# Binder variants against an Fe/B12 periplasmic-binding domain

The target is an Fe/B12 periplasmic-binding domain-containing protein from a marine sediment metagenome.

Target sequence: MEKRIEAVLSETSSLVENNRPRVLYVVWYKPLWTAGSGTFIDELIQKAGGINIAGDIAGWPQINLETVIEKNPQVIIIGYSQDQPELIQAVRNESTLDQTDAFKNDQIHTIDTDIVSRTGPRIVNALEEMAKIIHPEMFGENVSD

Starting minibinder sequence: QSYEEFMASIDPIFVEMAKSAKTKKEYEKTGKMIANMLAQMVAADEEKADFIRKNKKEVAKEIAKLLAKKEPEDVTSRSLMKVVKKVKAQQ

The two are predicted to dock like this:
Amino acid sequence: MEKRIEAVLSETSSLVENNRPRVLYVVWYKPLWTAGSGTFIDELIQKAGGINIAGDIAGWPQINLETVIEKNPQVIIIGYSQDQPELIQAVRNESTLDQTDAFKNDQIHTIDTDIVSRTGPRIVNALEEMAKIIHPEMFGENVSD
Amino acid sequence: QSYEEFMASIDPIFVEMAKSAKTKKEYEKTGKMIANMLAQMVAADEEKADFIRKNKKEVAKEIAKLLAKKEPEDVTSRSLMKVVKKVKAQQ
Repeated sequence: MEKRIEAVLSETSSLVENNRPRVLYVVWYKPLWTAGSGTFIDELIQKAGGINIAGDIAGWPQINLETVIEKNPQVIIIGYSQDQPELIQAVRNESTLDQTDAFKNDQIHTIDTDIVSRTGPRIVNALEEMAKIIHPEMFGENVSD
Repeated sequence: QSYEEFMASIDPIFVEMAKSAKTKKEYEKTGKMIANMLAQMVAADEEKADFIRKNKKEVAKEIAKLLAKKEPEDVTSRSLMKVVKKVKAQQ
């Protein structure tokens, strides 16, 4: 368990800012709610080698689309549940976000909310999943199909 | 950031979701959504997060009752955590 956490951190802890993708985590849409500083999600993003674009705002802020465009996330991660399939489509269909690097490069991902709501011994699963999304070049399997 | 500022940042989410629910089916759906979000938002408190996750159906059911009974502005993190305590006391 701790060795798996250390394996991720050994790759990500020394990354300079220019090599840390800007990340938006989506809790809800209309309005757009995200995870800011002090949240478990923010901790996971940072340890996985990303920059949380909401990391300067504590709690679970509502963030408007103009601010999202200004901060220009490179990766969008949507908290997925089978009870929220329309959330994914609502985000993907938001044409205002076409200007972001995440949309331009098709970096719109999902993560199972049951994974990111776990702490204790299972935190490593959440961290590894975040790391695969944020840095597929370091943590992804060779999925070239 | 103060504890009060953190709590205030949570409440508008739940109030907005409560405003959107008008029917029994919507209360039930919204109750499931709120239970899932609540587990994420309290994840730093492992005991609470684990309890909510393991009892998600019963927590969601009690939240749906709260949504049907209360004004949306009263559906706050404080009232929602009272629901969690109620479910725990019934175990």

All structures and outcomes here are computed predictions, not laboratory measurements.

## Helix 2 and the side of helix 1

What does A to S at position 39 do to the starting binder, our first working design?

Prediction: binding is essentially unchanged, and the alanine stays. In binder helix 2, A39 only grazes target S117, and the serine hydroxyl finds no lasting partner.

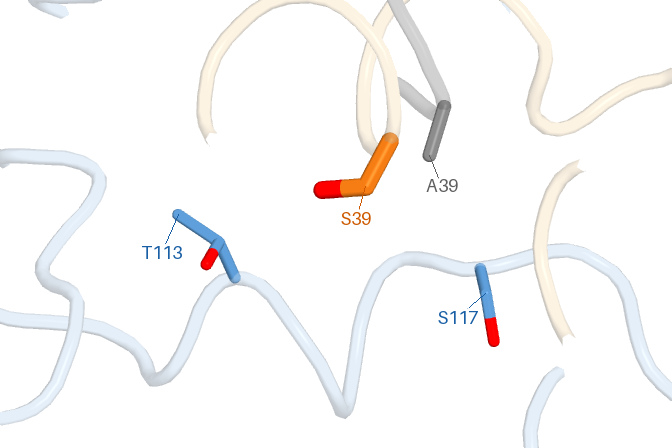
A to S at position 39, with the old side chain gray, the new one orange, and target T113 and S117 blue. Each close-up shows one of several predicted models, with close polar atoms joined by dashes; a bond that most other predictions lack is treated as absent in the text.

How does Q to R at position 40 fare?

Prediction: the calculation disfavors it. Binder Q40 hydrogen-bonds to target Y25 and rests against target T113. Arginine is longer and charged, so it may not fit there, but its modelled placement is too uncertain to tell.

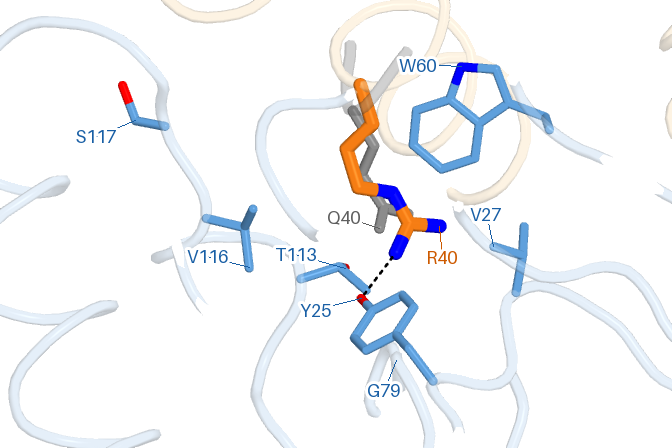
Q to R at position 40, with target residues including Y25, T113 and V116.

What about A to E at position 8, in helix 1?

Prediction: binding stays about level, so A8 remains. The alanine has no consistent contact with the target, and the glutamate cannot be placed reliably.

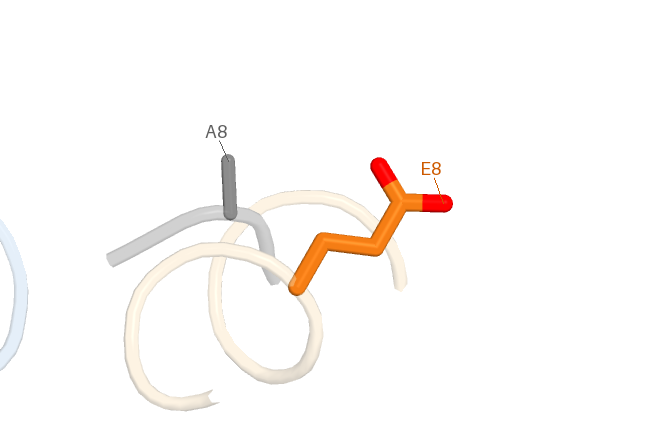
A to E at position 8, overlaid on the working design's pose, with no target residue near enough to draw.

## Around the target's tryptophans

What follows from M to V at position 41?

Prediction: binding is stronger, and V41 enters the working design. Both side chains reach from helix 2 to target W60, while binder F6 gains contact with target G38. The compact valine may let the binder settle better against the tryptophan.

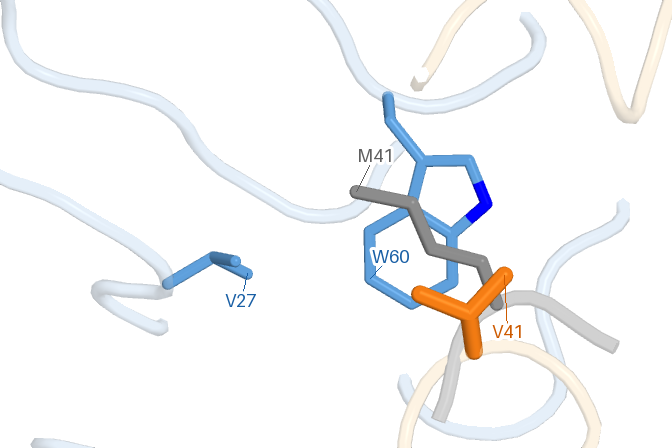
M to V at position 41, beside target V27 and W60.

One helical turn away, how does M to I at position 37 compare?

Prediction: the calculation favors it, and I37 is kept. Methionine touches target V27 and W28, whereas isoleucine here touches only V27. The contacts do not explain the gain, though a less flexible side chain may cost less to hold in place.

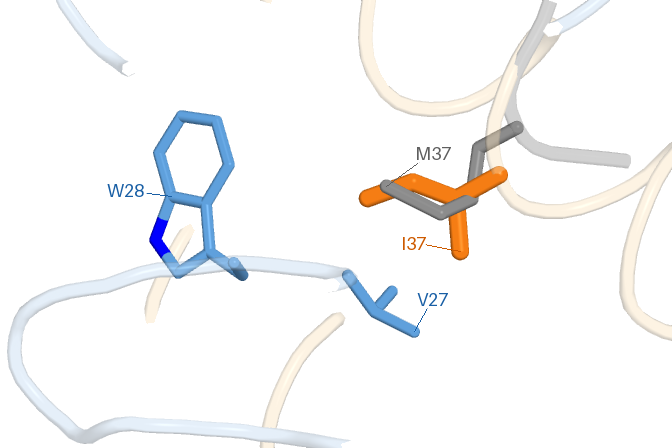
M to I at position 37, beside target V27 and W28.

In helix 1, what is the effect of F to L at position 6?

Prediction: this variant is expected to bind more tightly and becomes the working design. Phenylalanine lies against target G38, T39 and G59, and leucine against G38 and A58. These glycine-containing loops may accommodate a medium aliphatic group more easily than a broad ring.

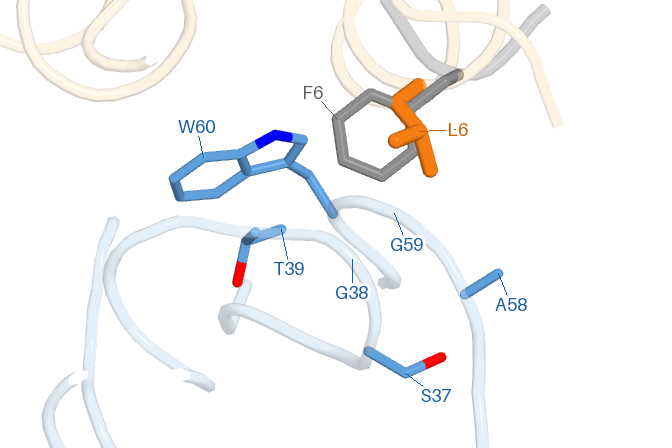
F to L at position 6, with target residues including G38, T39, A58 and G59.

## The target's acidic edge

What happens with K to Y at position 56, in helix 3?

Prediction: binding is much the same, and K56 stays. Lysine forms salt bridges with target D83 and D114, while tyrosine leans on D83 and hydrogen-bonds to it. Binder N36 also trades a hydrogen bond to target S81 for one to T113, so gains and losses may cancel.

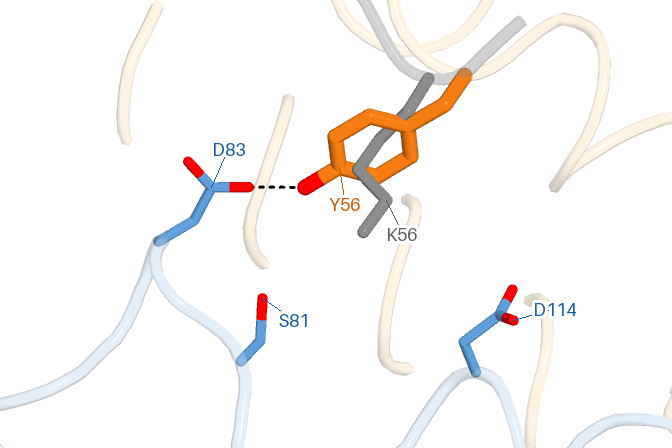
K to Y at position 56, near target S81, D83 and D114.

And N to D at position 36?

Prediction: the calculation has no clear preference, leaving N36 in place. Asparagine hydrogen-bonds to target S81, D83 and Q84. Aspartate keeps only the S81 bond and brings negative charge near target D83 and D114, while binder K56 loses its bridge to D114. These contacts do not explain why the replacement is tolerated.

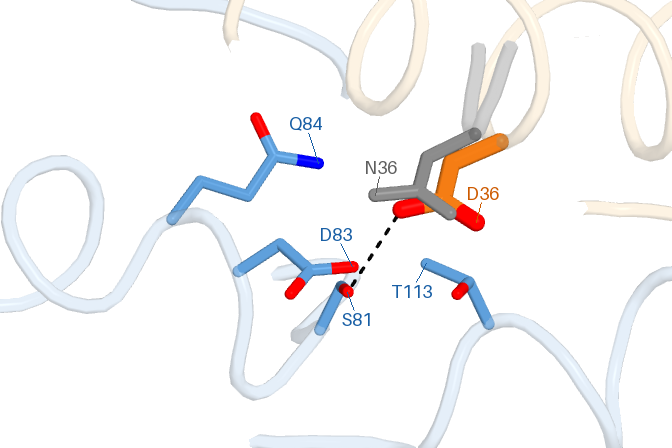
N to D at position 36, near target S81, D83, Q84 and T113.

## Target W33 and Y25

How does P to V at position 12 turn out?

Prediction: binding is reduced. The proline in binder helix 1 sits against target W33, a contact that valine does not maintain. Proline rings often stack well on aromatic faces, which may be what is lost.

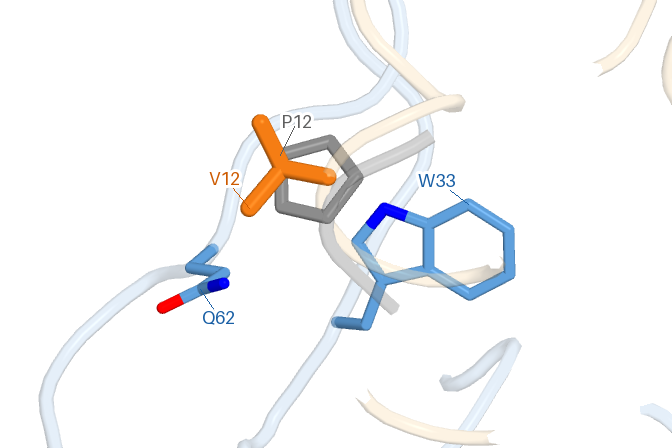
P to V at position 12, with target W33 and Q62.

What does P to D at position 12 give?

Prediction: the variant is expected to bind more weakly, so P12 is retained. Aspartate does touch target W33, but a carboxylate is a poor partner for an aromatic face. Together, the two replacements suggest that the proline ring itself matters.

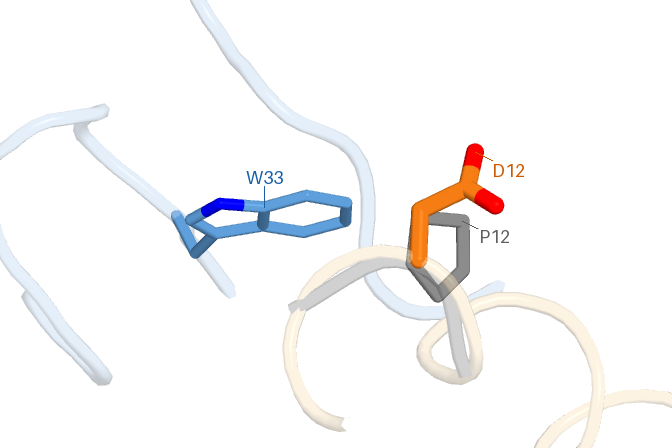
P to D at position 12, beside target W33.

Back in helix 2, what comes of Q to F at position 40?

Prediction: binding is far weaker. Phenylalanine contacts target Y25, I41, W60 and T113 but cannot make glutamine's hydrogen bond to Y25. Binder A43 also loses its backbone hydrogen bond to target T119. Broader packing apparently cannot repay the loss of these polar links, and Q40 stays.

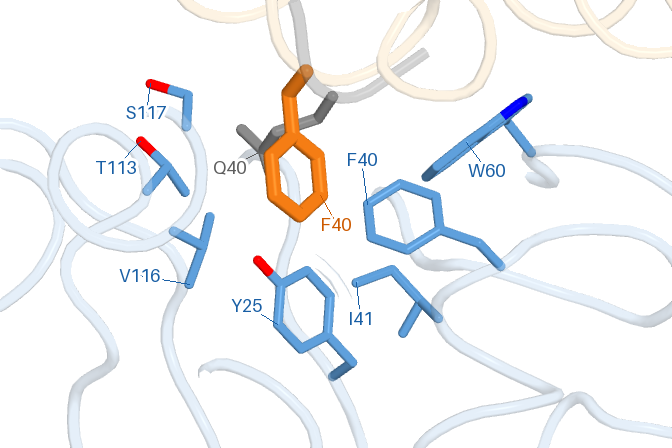
Q to F at position 40, with target residues including Y25, I41, W60 and T113.

## The polar rim and flanking loops

Where does A to I at position 39 leave the binder?

Prediction: binding is roughly unchanged, and the variant is set aside. Isoleucine lies against target T113 and S117, where alanine only brushes S117, but binder K32 loses touch with target D83. Filling this space brings no evident net benefit.

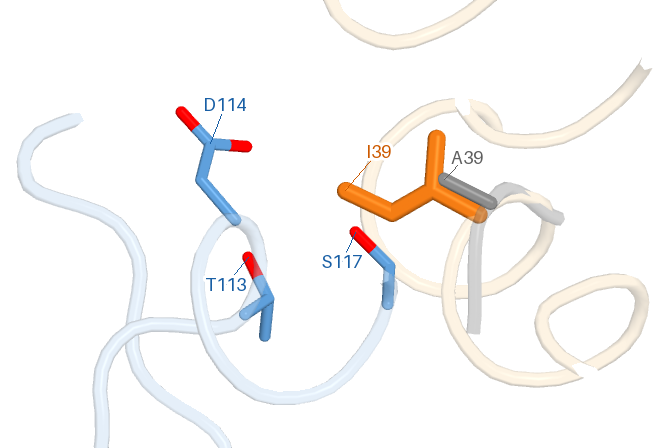
A to I at position 39, near target T113, D114 and S117.

What if L to K at position 6, K to H at position 32 and M to D at position 33 come together?

Prediction: the combination is disfavored and is not kept. Binder K6 retains leucine's contact with target G38 but not A58. Binder H32 hydrogen-bonds to target D83, which lysine simply touched, and binder D33 keeps methionine's contact with target W28 but not Q84. Binder N36 also loses its bond to target S81. No single replacement can be blamed.

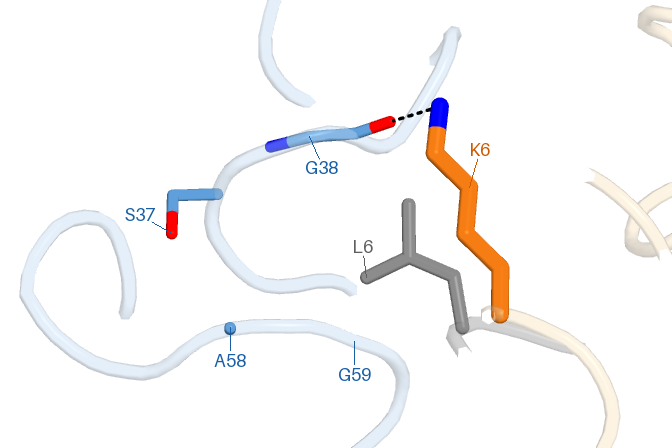
L to K at position 6, with target S37, G38, A58 and G59.

In helix 3, what does E to Q at position 46 do?

Prediction: binding hardly shifts, so E46 remains. Glutamine preserves glutamate's contact with target T119 and adds hydrogen bonds to it and to the backbone of target G120. These may merely replace bonds to water.

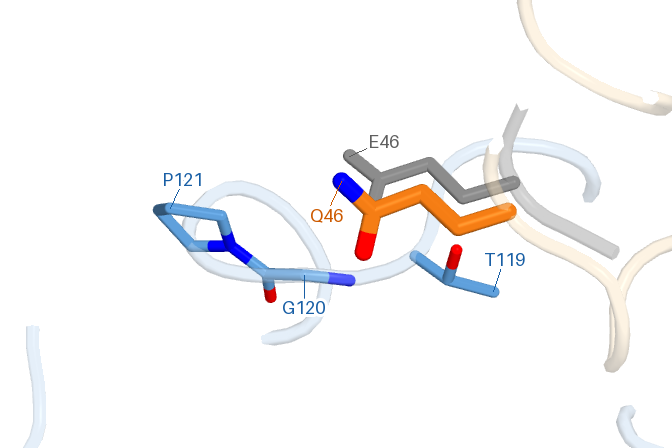
E to Q at position 46, beside target T119, G120 and P121.

How does L to A at position 6 compare?

Prediction: binding is weaker, and L6 stays. Leucine rests on target G38 and A58, while alanine only skims G38, G59 and W60. Taken with the phenylalanine comparison, this suggests that an intermediate size fits best.

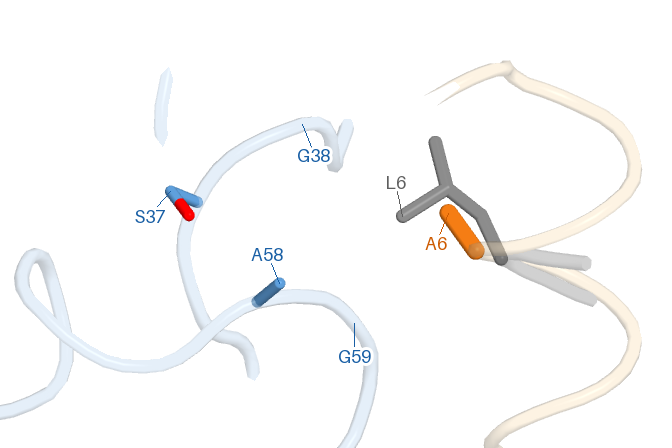
L to A at position 6, with target S37, G38, A58 and G59.

## The face around target W60 and W28

What results from I to A at position 10, in helix 1?

Prediction: binding is improved, and A10 joins the working design. Alanine still reaches target W60, as isoleucine did, although binder L6 loses contact with target A58. A methyl group may be all that fits comfortably against this ring.

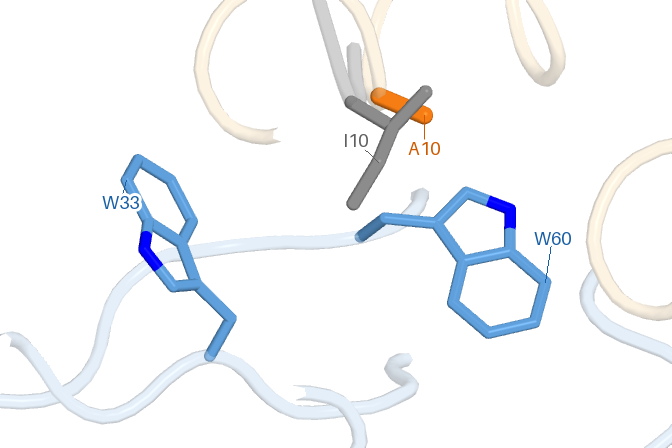
I to A at position 10, beside target W33 and W60.

What about A to K at position 10?

Prediction: the calculation strongly disfavors it. Lysine also touches target W60, but binder Q40 parts from target V116 and binder A43 from target F40. Binder N36 switches its hydrogen bond from target S81 to T113. A long, charged side chain here probably disturbs the seating of the wider interface.

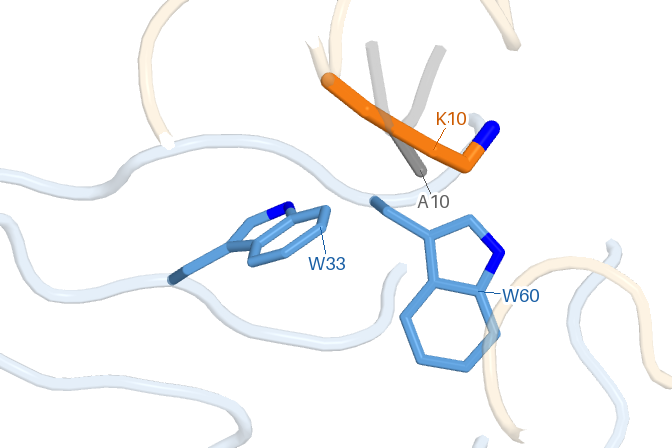
A to K at position 10, beside target W33 and W60.

How does a variant fare with I to M at position 13, M to N at position 33 and A to K at position 39?

Prediction: it is expected to bind more tightly, and all three replacements are carried forward. Binder M13 contacts target V27 and W33, where isoleucine met W28 and W33. Binder N33 stays against target W28 but gives up Q84. Unlike the short alanine, binder K39 extends along target T113, D114 and S117, with a hydrogen bond to T113 and a salt bridge to D114. Binder N36 gains a hydrogen bond to target T113 too. The charge pairing is a plausible contributor, but no variant isolates it.

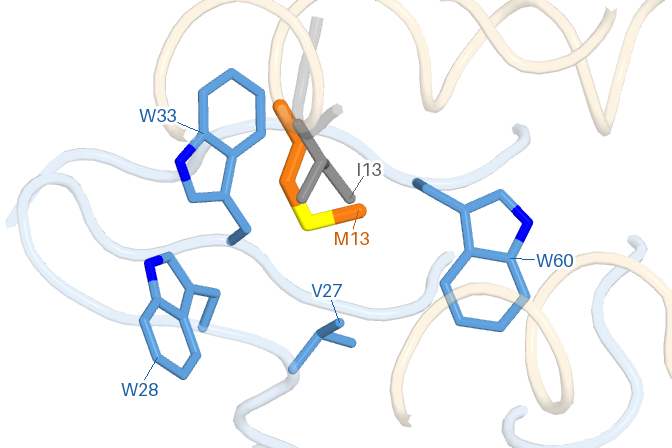
I to M at position 13, with target V27, W28, W33 and W60.

On that background, what does A to L at position 10 do?

Prediction: binding is reduced, so A10 is retained. Leucine touches target W33 as well as W60, and binder L6 gains contact with target A58 and G59. However, binder M13 shifts from target V27 to W28, and binder N36 lets go of target T113. As with isoleucine and lysine, the likely problem is bulk.

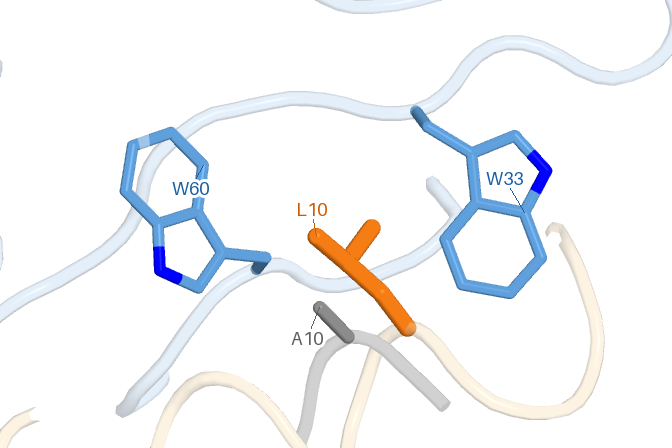
A to L at position 10, beside target W33 and W60.

## What the target wants from a binder

The best design overall carries L6, A10, M13, N33, I37, K39 and V41. Its predicted binding is far stronger than that of the start, and its interface is modelled with confidence.

Final sequence: QSYEELMASADPMFVEMAKSAKTKKEYEKTGKNIANILKQVVAADEEKADFIRKNKKEVAKEIAKLLAKKEPEDVTSRSLMKVVKKVKAQQ

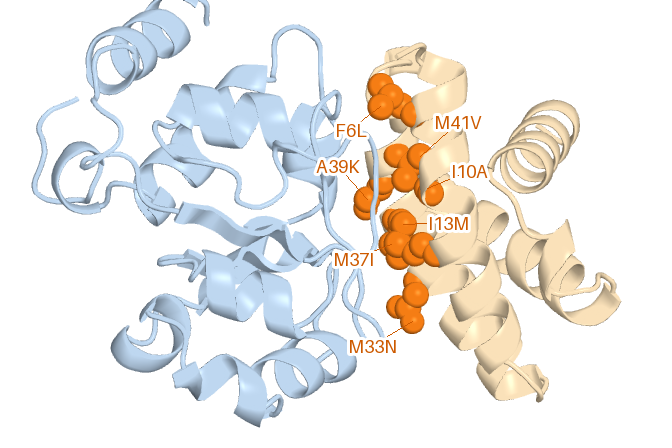
The whole final complex, with the target pale blue, the binder pale orange, and side chains that differ from the start as orange spheres.

The predictions favor a carefully sized nonpolar face against target V27, W28, W33 and W60. On the binder, that means a small alanine at position 10, proline at 12, and branched side chains at 37 and 41, with a medium-sized leucine at 6 beside target G38. Binder M13, N33 and K39 are supported only as a set.

Among polar contacts, the predictions favor glutamine at binder position 40, hydrogen-bonded to target Y25. The best design also keeps the backbone bond from binder A43 to target T119 and pairs lysines with target E86 and D114. The single replacements tried at binder positions 8, 36, 39, 46 and 56 make little difference, even when they add contacts.

The calculations argue against bulk at position 10, especially lysine, against arginine and above all phenylalanine at 40, against valine or aspartate in place of P12, and against trimming position 6 to alanine.